The target is a glutaredoxin domain-containing protein from Rhabditidae: MGGSASTPPKPALSEHSKQIVEEVKQHAVVIYTKDGCGYCVKAKNELYEDGITYTEKNLNTVAKVIPNPQEYINGLMDLTRQRTVPQIFICGKFVGGYTELNALRPNLAKILETCSLDKGETLRREFASKI

The starting binder is a nanobody: EVQLVESGGGLVQPGGSLRLSCAASGFFFKFASMSWVRQAPGKGLEWVAVIGADDGKTDYVDSVKGRFTISRDNAKKSLYLQMNSLRAEDTAVYYCARRITENDARNPGKLGVRGQGTLVTVSS

Folding the sequences together gives this model.
């Protein structure tokens, strides 16, 4: 038998995963959702109650506008190691789903004050058509 | 409690200028995207402008592009609308509004909290 399977100590990110890392750094709060997701609704309601504007990336909508949507979704799921929605990024860092957001809620404003956001001009061009 | 208070409206001649202000309290203003919307007499709400929380991105309805400038001062928790080259068609009650998402900035029915409004009348 030629060789045994082993996990690399530090797996390389796919191109879609690298793209997602850069996309989530452009916003203080990014939430990935699907249609019909009850915990996505709960997460969005908590952000609204706290007055925090969020960027929603609905994977059903993404699937309609990009040529290889499954590869994008795989890149997200590989990056986060989570197969369910919501998938929530705060200050460019993956925090988990609704349960994890809810646990952060008492300190979320303080966490957000520490965010360092990149290049507003580049992102403005990419998102202007969606407002 | 959440509050948005608009000011700076008034009567102005065509071609004139006004600067609207909105004082915000009771929420994390820095992390909210903000909009101006307006309601002309006998008409529904129209989105006018948006400024993003994250990147300061701005966008405008086509009828005001080049004439109006939205801005914010996070330290003062204030939102502004500089209105130049005013026209009779700009006559409306102007509202400051907190956005729910970045995705829905152009839809006035998806706005969260808004203030009482400030009247702008453009007339000879």
């Amino acid at each position: 038998m030629g060789g045994s399977a082993s996990t690399p100590p530090k797996p390389a990110l796919s191109e879609h995963s690298k793209q997602i890392v850069e996309e989530v750094k452009q916003h203080a709060v990014v939430i990935y959702t699907k249609d019909g997701c009850g915990y996505c609704v709960k997460a969005k309601n908590e952000l609204y109650e706290d007055g925090i504007t969020y960027t929603e990336k609905n994977l059903n909508t993404v699937a309609k506008v990009i040529p290889n949507p499954q590869e994008y979704i795989n890149g997200l799921m590989d990056l986060t190691r989570q197969r369910t929605v919501p998938q929530i990024f705060i200050c460019g860092k993956f925090v988990g789903g609704y349960t994890e957001l809810n646990a952060l809620r008492p300190n979320l404003a303080k966490i957000l004050e520490t965010c360092s956001l990149d290049k507003g001009e580049t992102l403005r061009r990419e998102f202007a058509s969606k407002i | 409690e959440v509050q948005l208070v608009e000011s700076g409206g008034g009567l102005v001649q065509p071609g004139g200028s006004l600067r609207l202000s909105c004082a915000a309290s009771g929420f994390f203003f820095k992390f909210a995207s903000m909009s101006w919307v307006r309601q002309a007499p006998g008409k529904g709400l129209e989105w006018v402008a948006v400024i993003g929380a994250d990147d300061g991105k701005t966008d405008y309805v086509d009828s005001v592009k080049g004439r109006f400038t939205i801005s914010r001062d996070n330290a003062k928790k204030s939102l502004y609308l500089q209105m130049n080259s005013l026209r009779a068609e700009d006559t409306a009650v102007y509202y400051c509004a907190r956005r729910i998402t970045e995705n829905d900035a152009r839809n006035p029915g998806k706005l969260g909290v808004r203030g009482q409004g400030t009247l702008v009348t453009v007339s000879s």

The site centres on the target's G51 to Y54 loop, between helical Y48 and D50 and strand residues T55 and E56. Target H27, A28, A109, L112, E113 and L117 flank it. The binder's CDR3 follows the loop, CDR1 reaches from it to the A109 helix, and CDR2 meets the H27 side. Numbering is sequential along each chain, not by an antibody scheme. All structures and effects on binding here are computational predictions, not measurements.

The first design mutates A to T at position 105, and predicted affinity is essentially unchanged. Neither residue keeps a contact with the target from this part of CDR3. The starting sequence remains the incumbent, the best design so far and the base for the next.

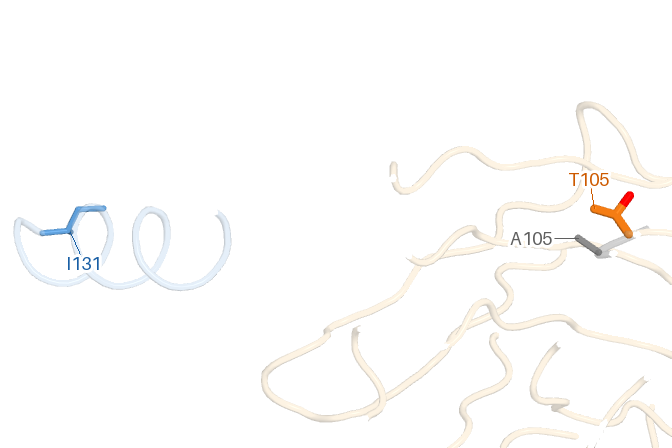
A to T at position 105 with target I131, showing the old side chain in gray, the new in orange and the target in blue. Dashes in these pictures mark polar contacts in a single prediction; some don't hold up in repeat predictions, and the text doesn't count them.

With A to N at position 32, predicted binding is weaker. This CDR1 alanine only grazes target G51 and T53, and the variant cannot be placed reliably. A larger, polar amide may fit poorly so near the loop.

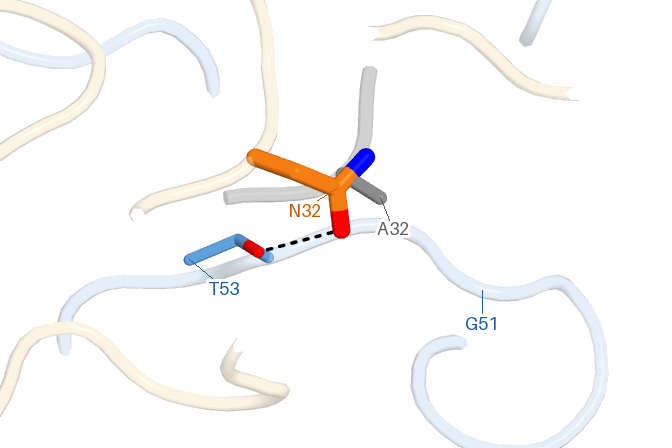
A to N at position 32, with target G51 and T53.

Mutating S to R at position 33 makes predicted affinity fall sharply. The serine rests against target T53 and forms a backbone hydrogen bond with it. The variant has no dependable binding geometry, perhaps because arginine is too long for the space.

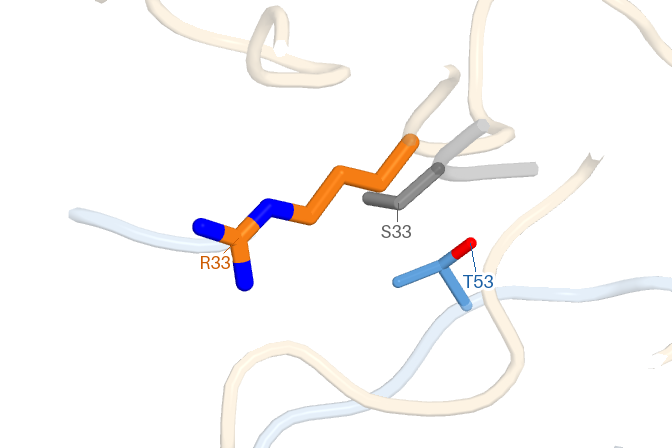
S to R at position 33, with target T53.

Pairing D to N at position 55 with T to M at position 101 sends computed binding down. Binder D55 has no lasting contact, whereas T101 lies against target Y54. The resulting complex is uncertain, and the two effects cannot be separated.

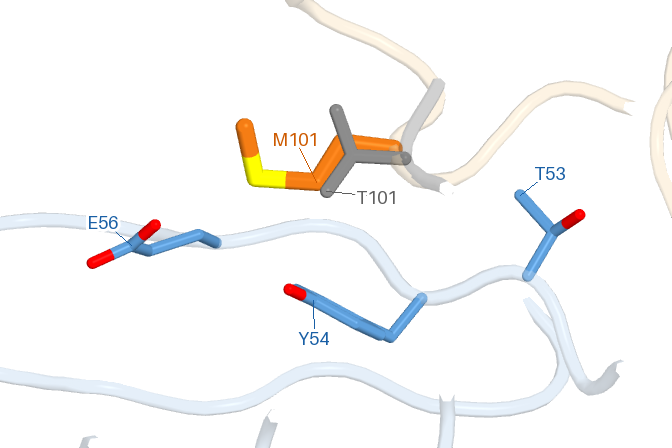
T to M at position 101, with target T53, Y54 and E56.

For F to K at position 28 plus E to V at position 102, predicted affinity is lower. Binder F28 touches target A109, while E102 meets target T53 and pairs backbones with Y54. The variant's placement is unclear. Either a charge at a nonpolar contact or branching beside the paired backbone could be responsible.

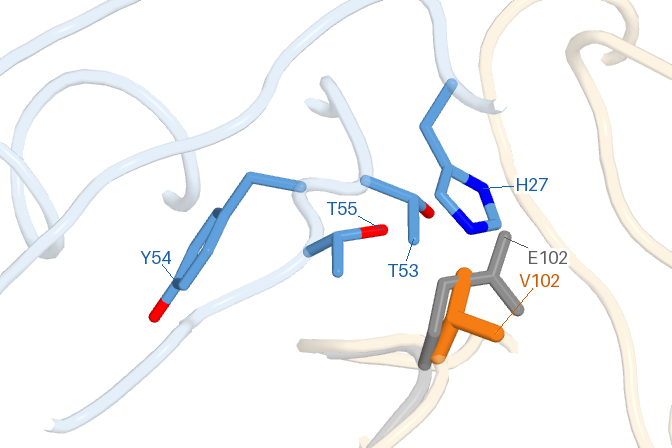
E to V at position 102, with target H27, T53, Y54 and T55.

Changing N to D at position 103 leaves computed binding about level. The asparagine touches target E56 and hydrogen-bonds to its backbone, while aspartate holds no contact, suggesting that this interaction contributes little. The incumbent stays.

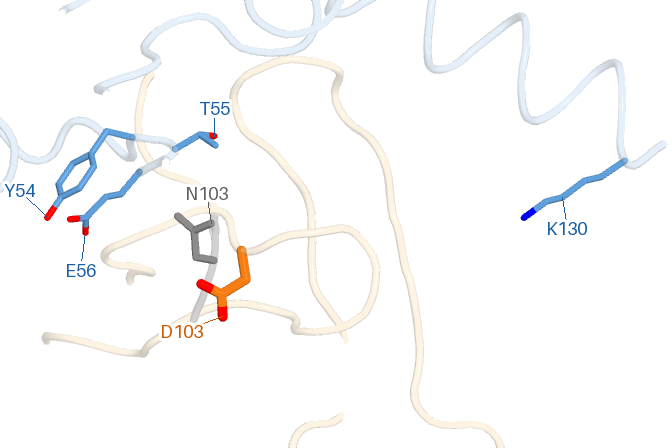
N to D at position 103, with target Y54, T55, E56 and K130.

With G to R at position 52, predicted affinity rises. Glycine has no side chain to offer, whereas arginine reaches from CDR2 to hydrogen-bond with target H27. Binder I100 also gains a backbone-to-backbone bond with target Y54, so the benefit may include better seating of CDR3. This design becomes the incumbent.

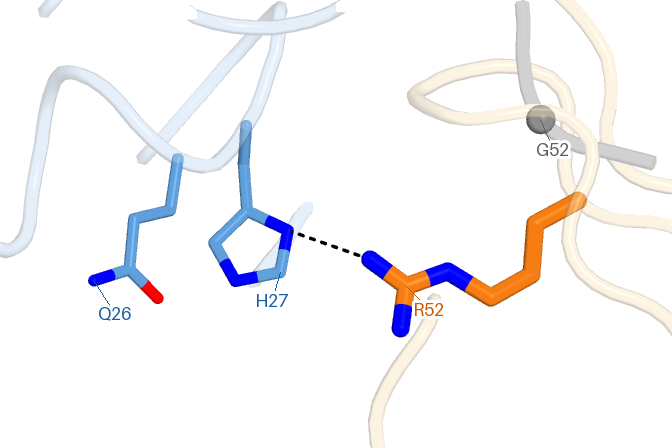
G to R at position 52, with target Q26 and H27.

Combining K to H at position 30 with R to V at position 98 makes predicted binding much weaker. In the incumbent, K30 lies against target E113, and R98 touches target G51 and hydrogen-bonds to the Y48 backbone. The variant cannot be positioned with confidence, and losing either long, basic side chain could account for that.

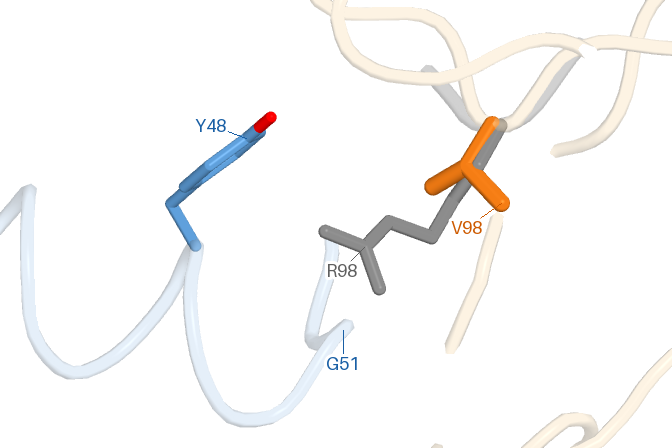
R to V at position 98, overlaid on the incumbent's pose with target Y48 and G51.

On its own, R to G at position 98 sends computed binding far down, leaving no reliable complex. Glycine cannot supply arginine's side-chain contacts with target Y48 and G51, and it may also loosen CDR3. Losing R98 could therefore suffice to explain the preceding design.

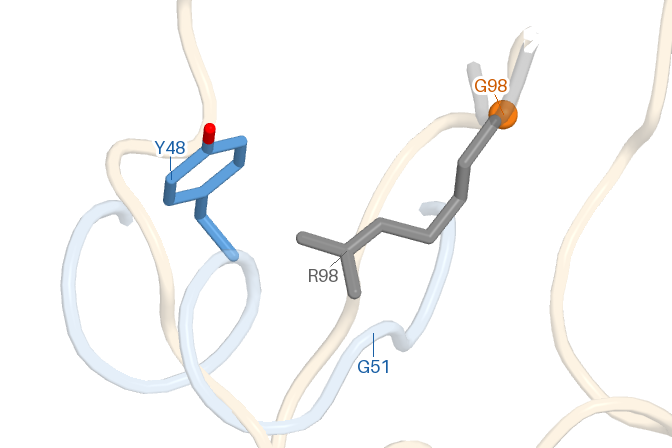
R to G at position 98, overlaid on the incumbent's pose with target Y48 and G51.

After D to G at position 54, predicted affinity is lower. The aspartate hydrogen-bonds to target H27 and the A28 backbone, while glycine merely brushes target L117. Binder R52 also loses its bond to target H27, suggesting that these two CDR2 residues support each other.

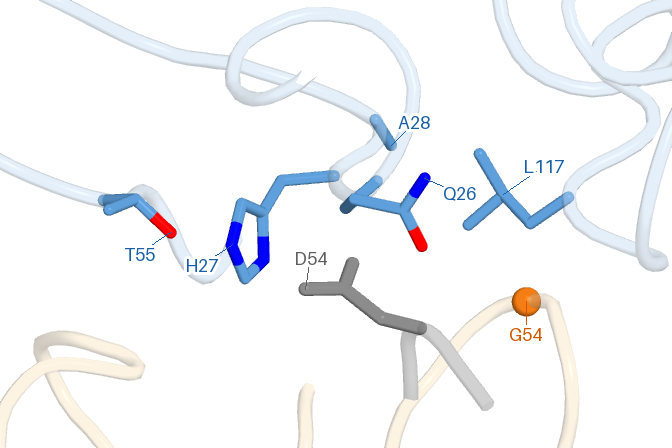
D to G at position 54, with target Q26, H27, A28, T55 and L117.

Mutating F to Y at position 28 leaves predicted affinity about the same. Phenylalanine contacts target D50, I52 and A109 and shares a backbone bond with D50. Tyrosine keeps only the A109 contact, so the contacts do not explain the tie. The incumbent retains F28.

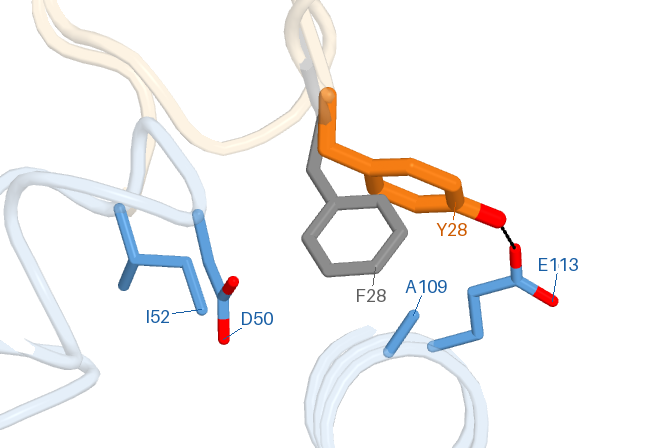
F to Y at position 28, with target D50, I52, A109 and E113.

With R to F at position 98, predicted binding is far weaker, and the binding geometry is uncertain. Phenylalanine supplies bulk, but its ring cannot donate a hydrogen bond to the backbone of target Y48. Valine and glycine also lack a side-chain donor, which points to a need for arginine's polar tip.

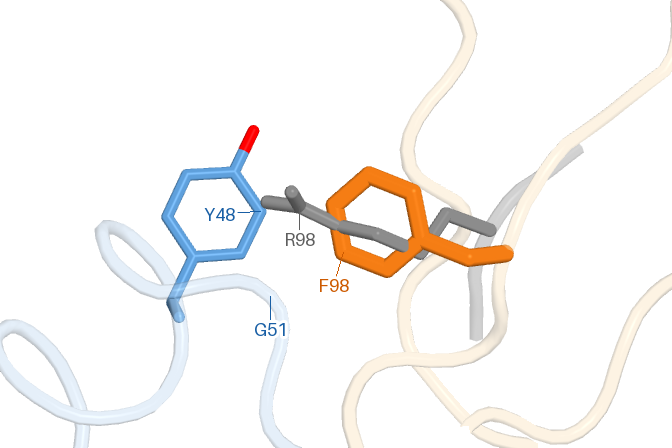
R to F at position 98, with target Y48 and G51.

Changing A to H at position 32 makes predicted affinity fall steeply. Alanine's light contact with target G51 and T53 gives way to a complex that cannot be modelled reliably. As with asparagine, crowding is a plausible cause, and a rigid ring may be harder still to accommodate.

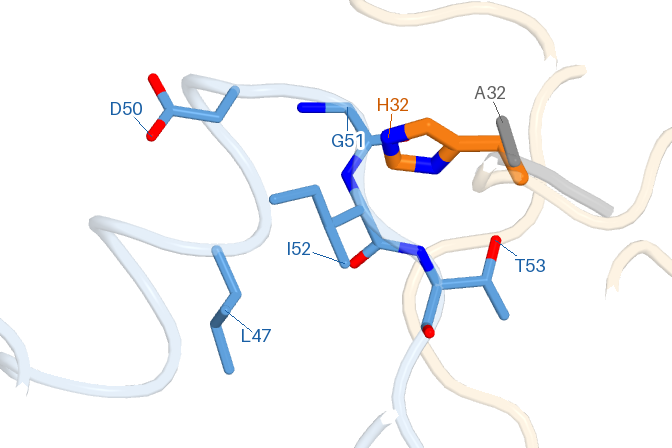
A to H at position 32, overlaid on the incumbent's pose with target L47 and D50 to T53.

For R to V at position 99 plus T to N at position 101, predicted affinity is much higher. V99 keeps the backbone hydrogen bond to target T53 and now packs against that residue, whose methyl group suits a compact nonpolar neighbour. N101 stays against target Y54 and adds a hydrogen bond to E56, a natural partner for an amide. Binder R98 and E102 also gain packing with target Y48 and T55, respectively. Neither mutation is tested alone, so the credit belongs to the pair, and both enter the incumbent.

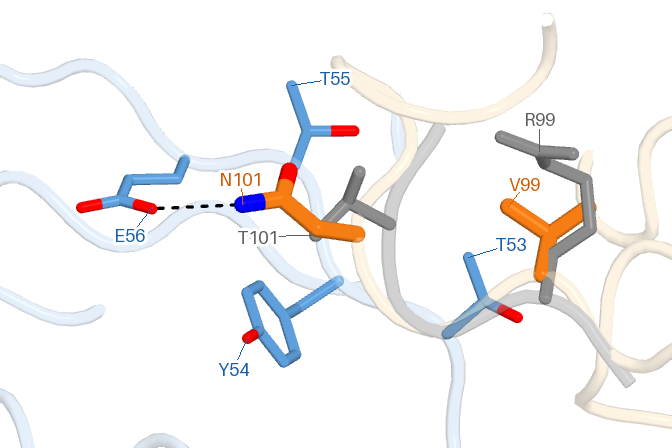
R to V at position 99 and T to N at position 101, with target T53 to E56.

With A to L at position 32, computed binding goes down. Leucine presses on target G51, which alanine only skims, and binder I100 gains contact there too. However, binder F27 loses target G51, F28 loses its backbone bond to target D50, and F31 loses target I52. The extra bulk seems to displace CDR1, consistent with both other replacements here.

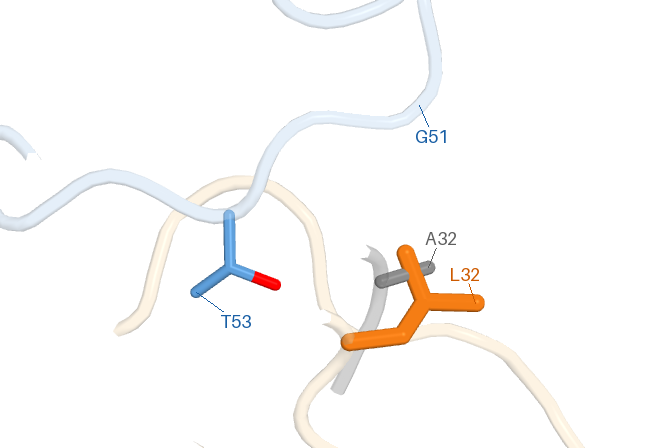
A to L at position 32, with target G51 and T53.

Mutating A to F at position 53 makes predicted binding stronger. Alanine has no persistent contact, but the phenyl ring spans target A28 and T53, probably covering their small nonpolar surfaces. The mutation joins the incumbent.

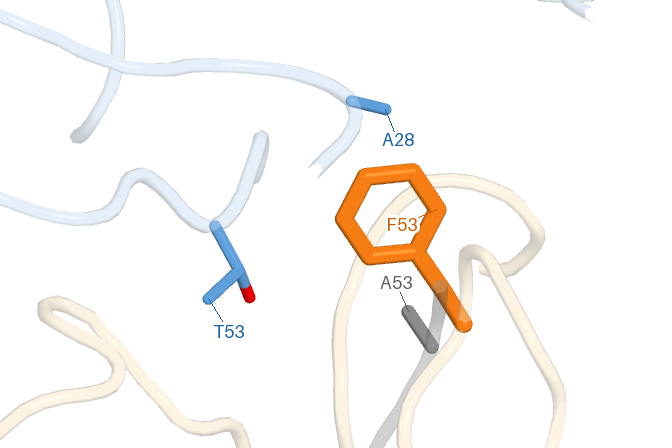
A to F at position 53, with target A28 and T53.

After F to Q at position 31, computed binding holds roughly steady. Both residues contact target I52, A109 and L112 and pair backbones with T53. Glutamine gives up target E113 but hydrogen-bonds to the A109 backbone, which may compensate. The incumbent keeps F31.

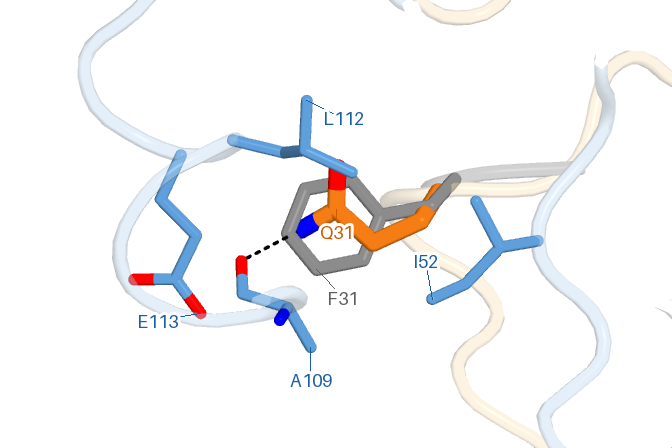
F to Q at position 31, with target I52, A109, L112 and E113.

Pairing D to V at position 54 with E to L at position 102 gives lower predicted affinity. V54 still touches target A28 but loses the bond to its backbone and the contact with L117. L102 preserves glutamate's contacts with target T53, Y54 and T55. Together with the glycine result, this makes position 54 the likelier cause, though the design does not isolate it.

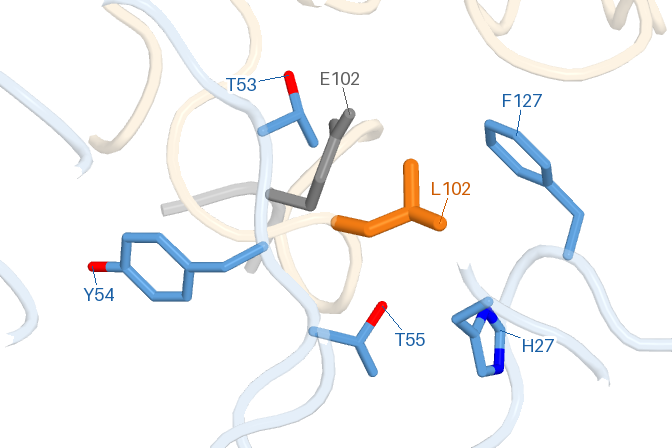
E to L at position 102, with target H27, T53, Y54, T55 and F127.

The best design overall carries R52, F53, V99 and N101, and has a confidently modelled interface and much higher predicted affinity than the start: EVQLVESGGGLVQPGGSLRLSCAASGFFFKFASMSWVRQAPGKGLEWVAVIRFDDGKTDYVDSVKGRFTISRDNAKKSLYLQMNSLRAEDTAVYYCARVINENDARNPGKLGVRGQGTLVTVSS

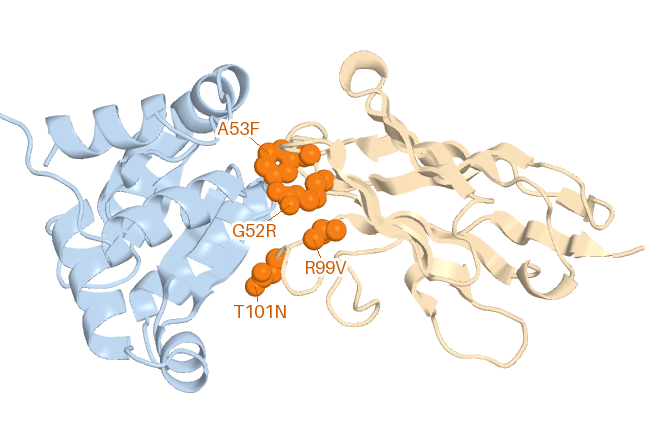
The final complex, with the target pale blue, the binder pale orange and side chains that differ from the start as orange spheres.

The predictions favor a binder that holds target T53 and Y54 through backbone hydrogen bonds at binder positions 31, 33, 99, 100 and 102. In CDR3, they favor arginine at 98 to reach the target's Y48 backbone and, as a pair, compact nonpolar V99 and the amide of N101. In CDR2, they favor a long donor at 52 for target H27, an aromatic ring at 53 over target A28 and T53, and aspartate at 54 for the target's A28 backbone.

Predicted binding tolerates tyrosine at binder position 28, glutamine at 31, aspartate at 103 and threonine at 105. The changes to avoid are enlarging the binder's A32, putting arginine at 33, removing the side chain of D54 and replacing R98.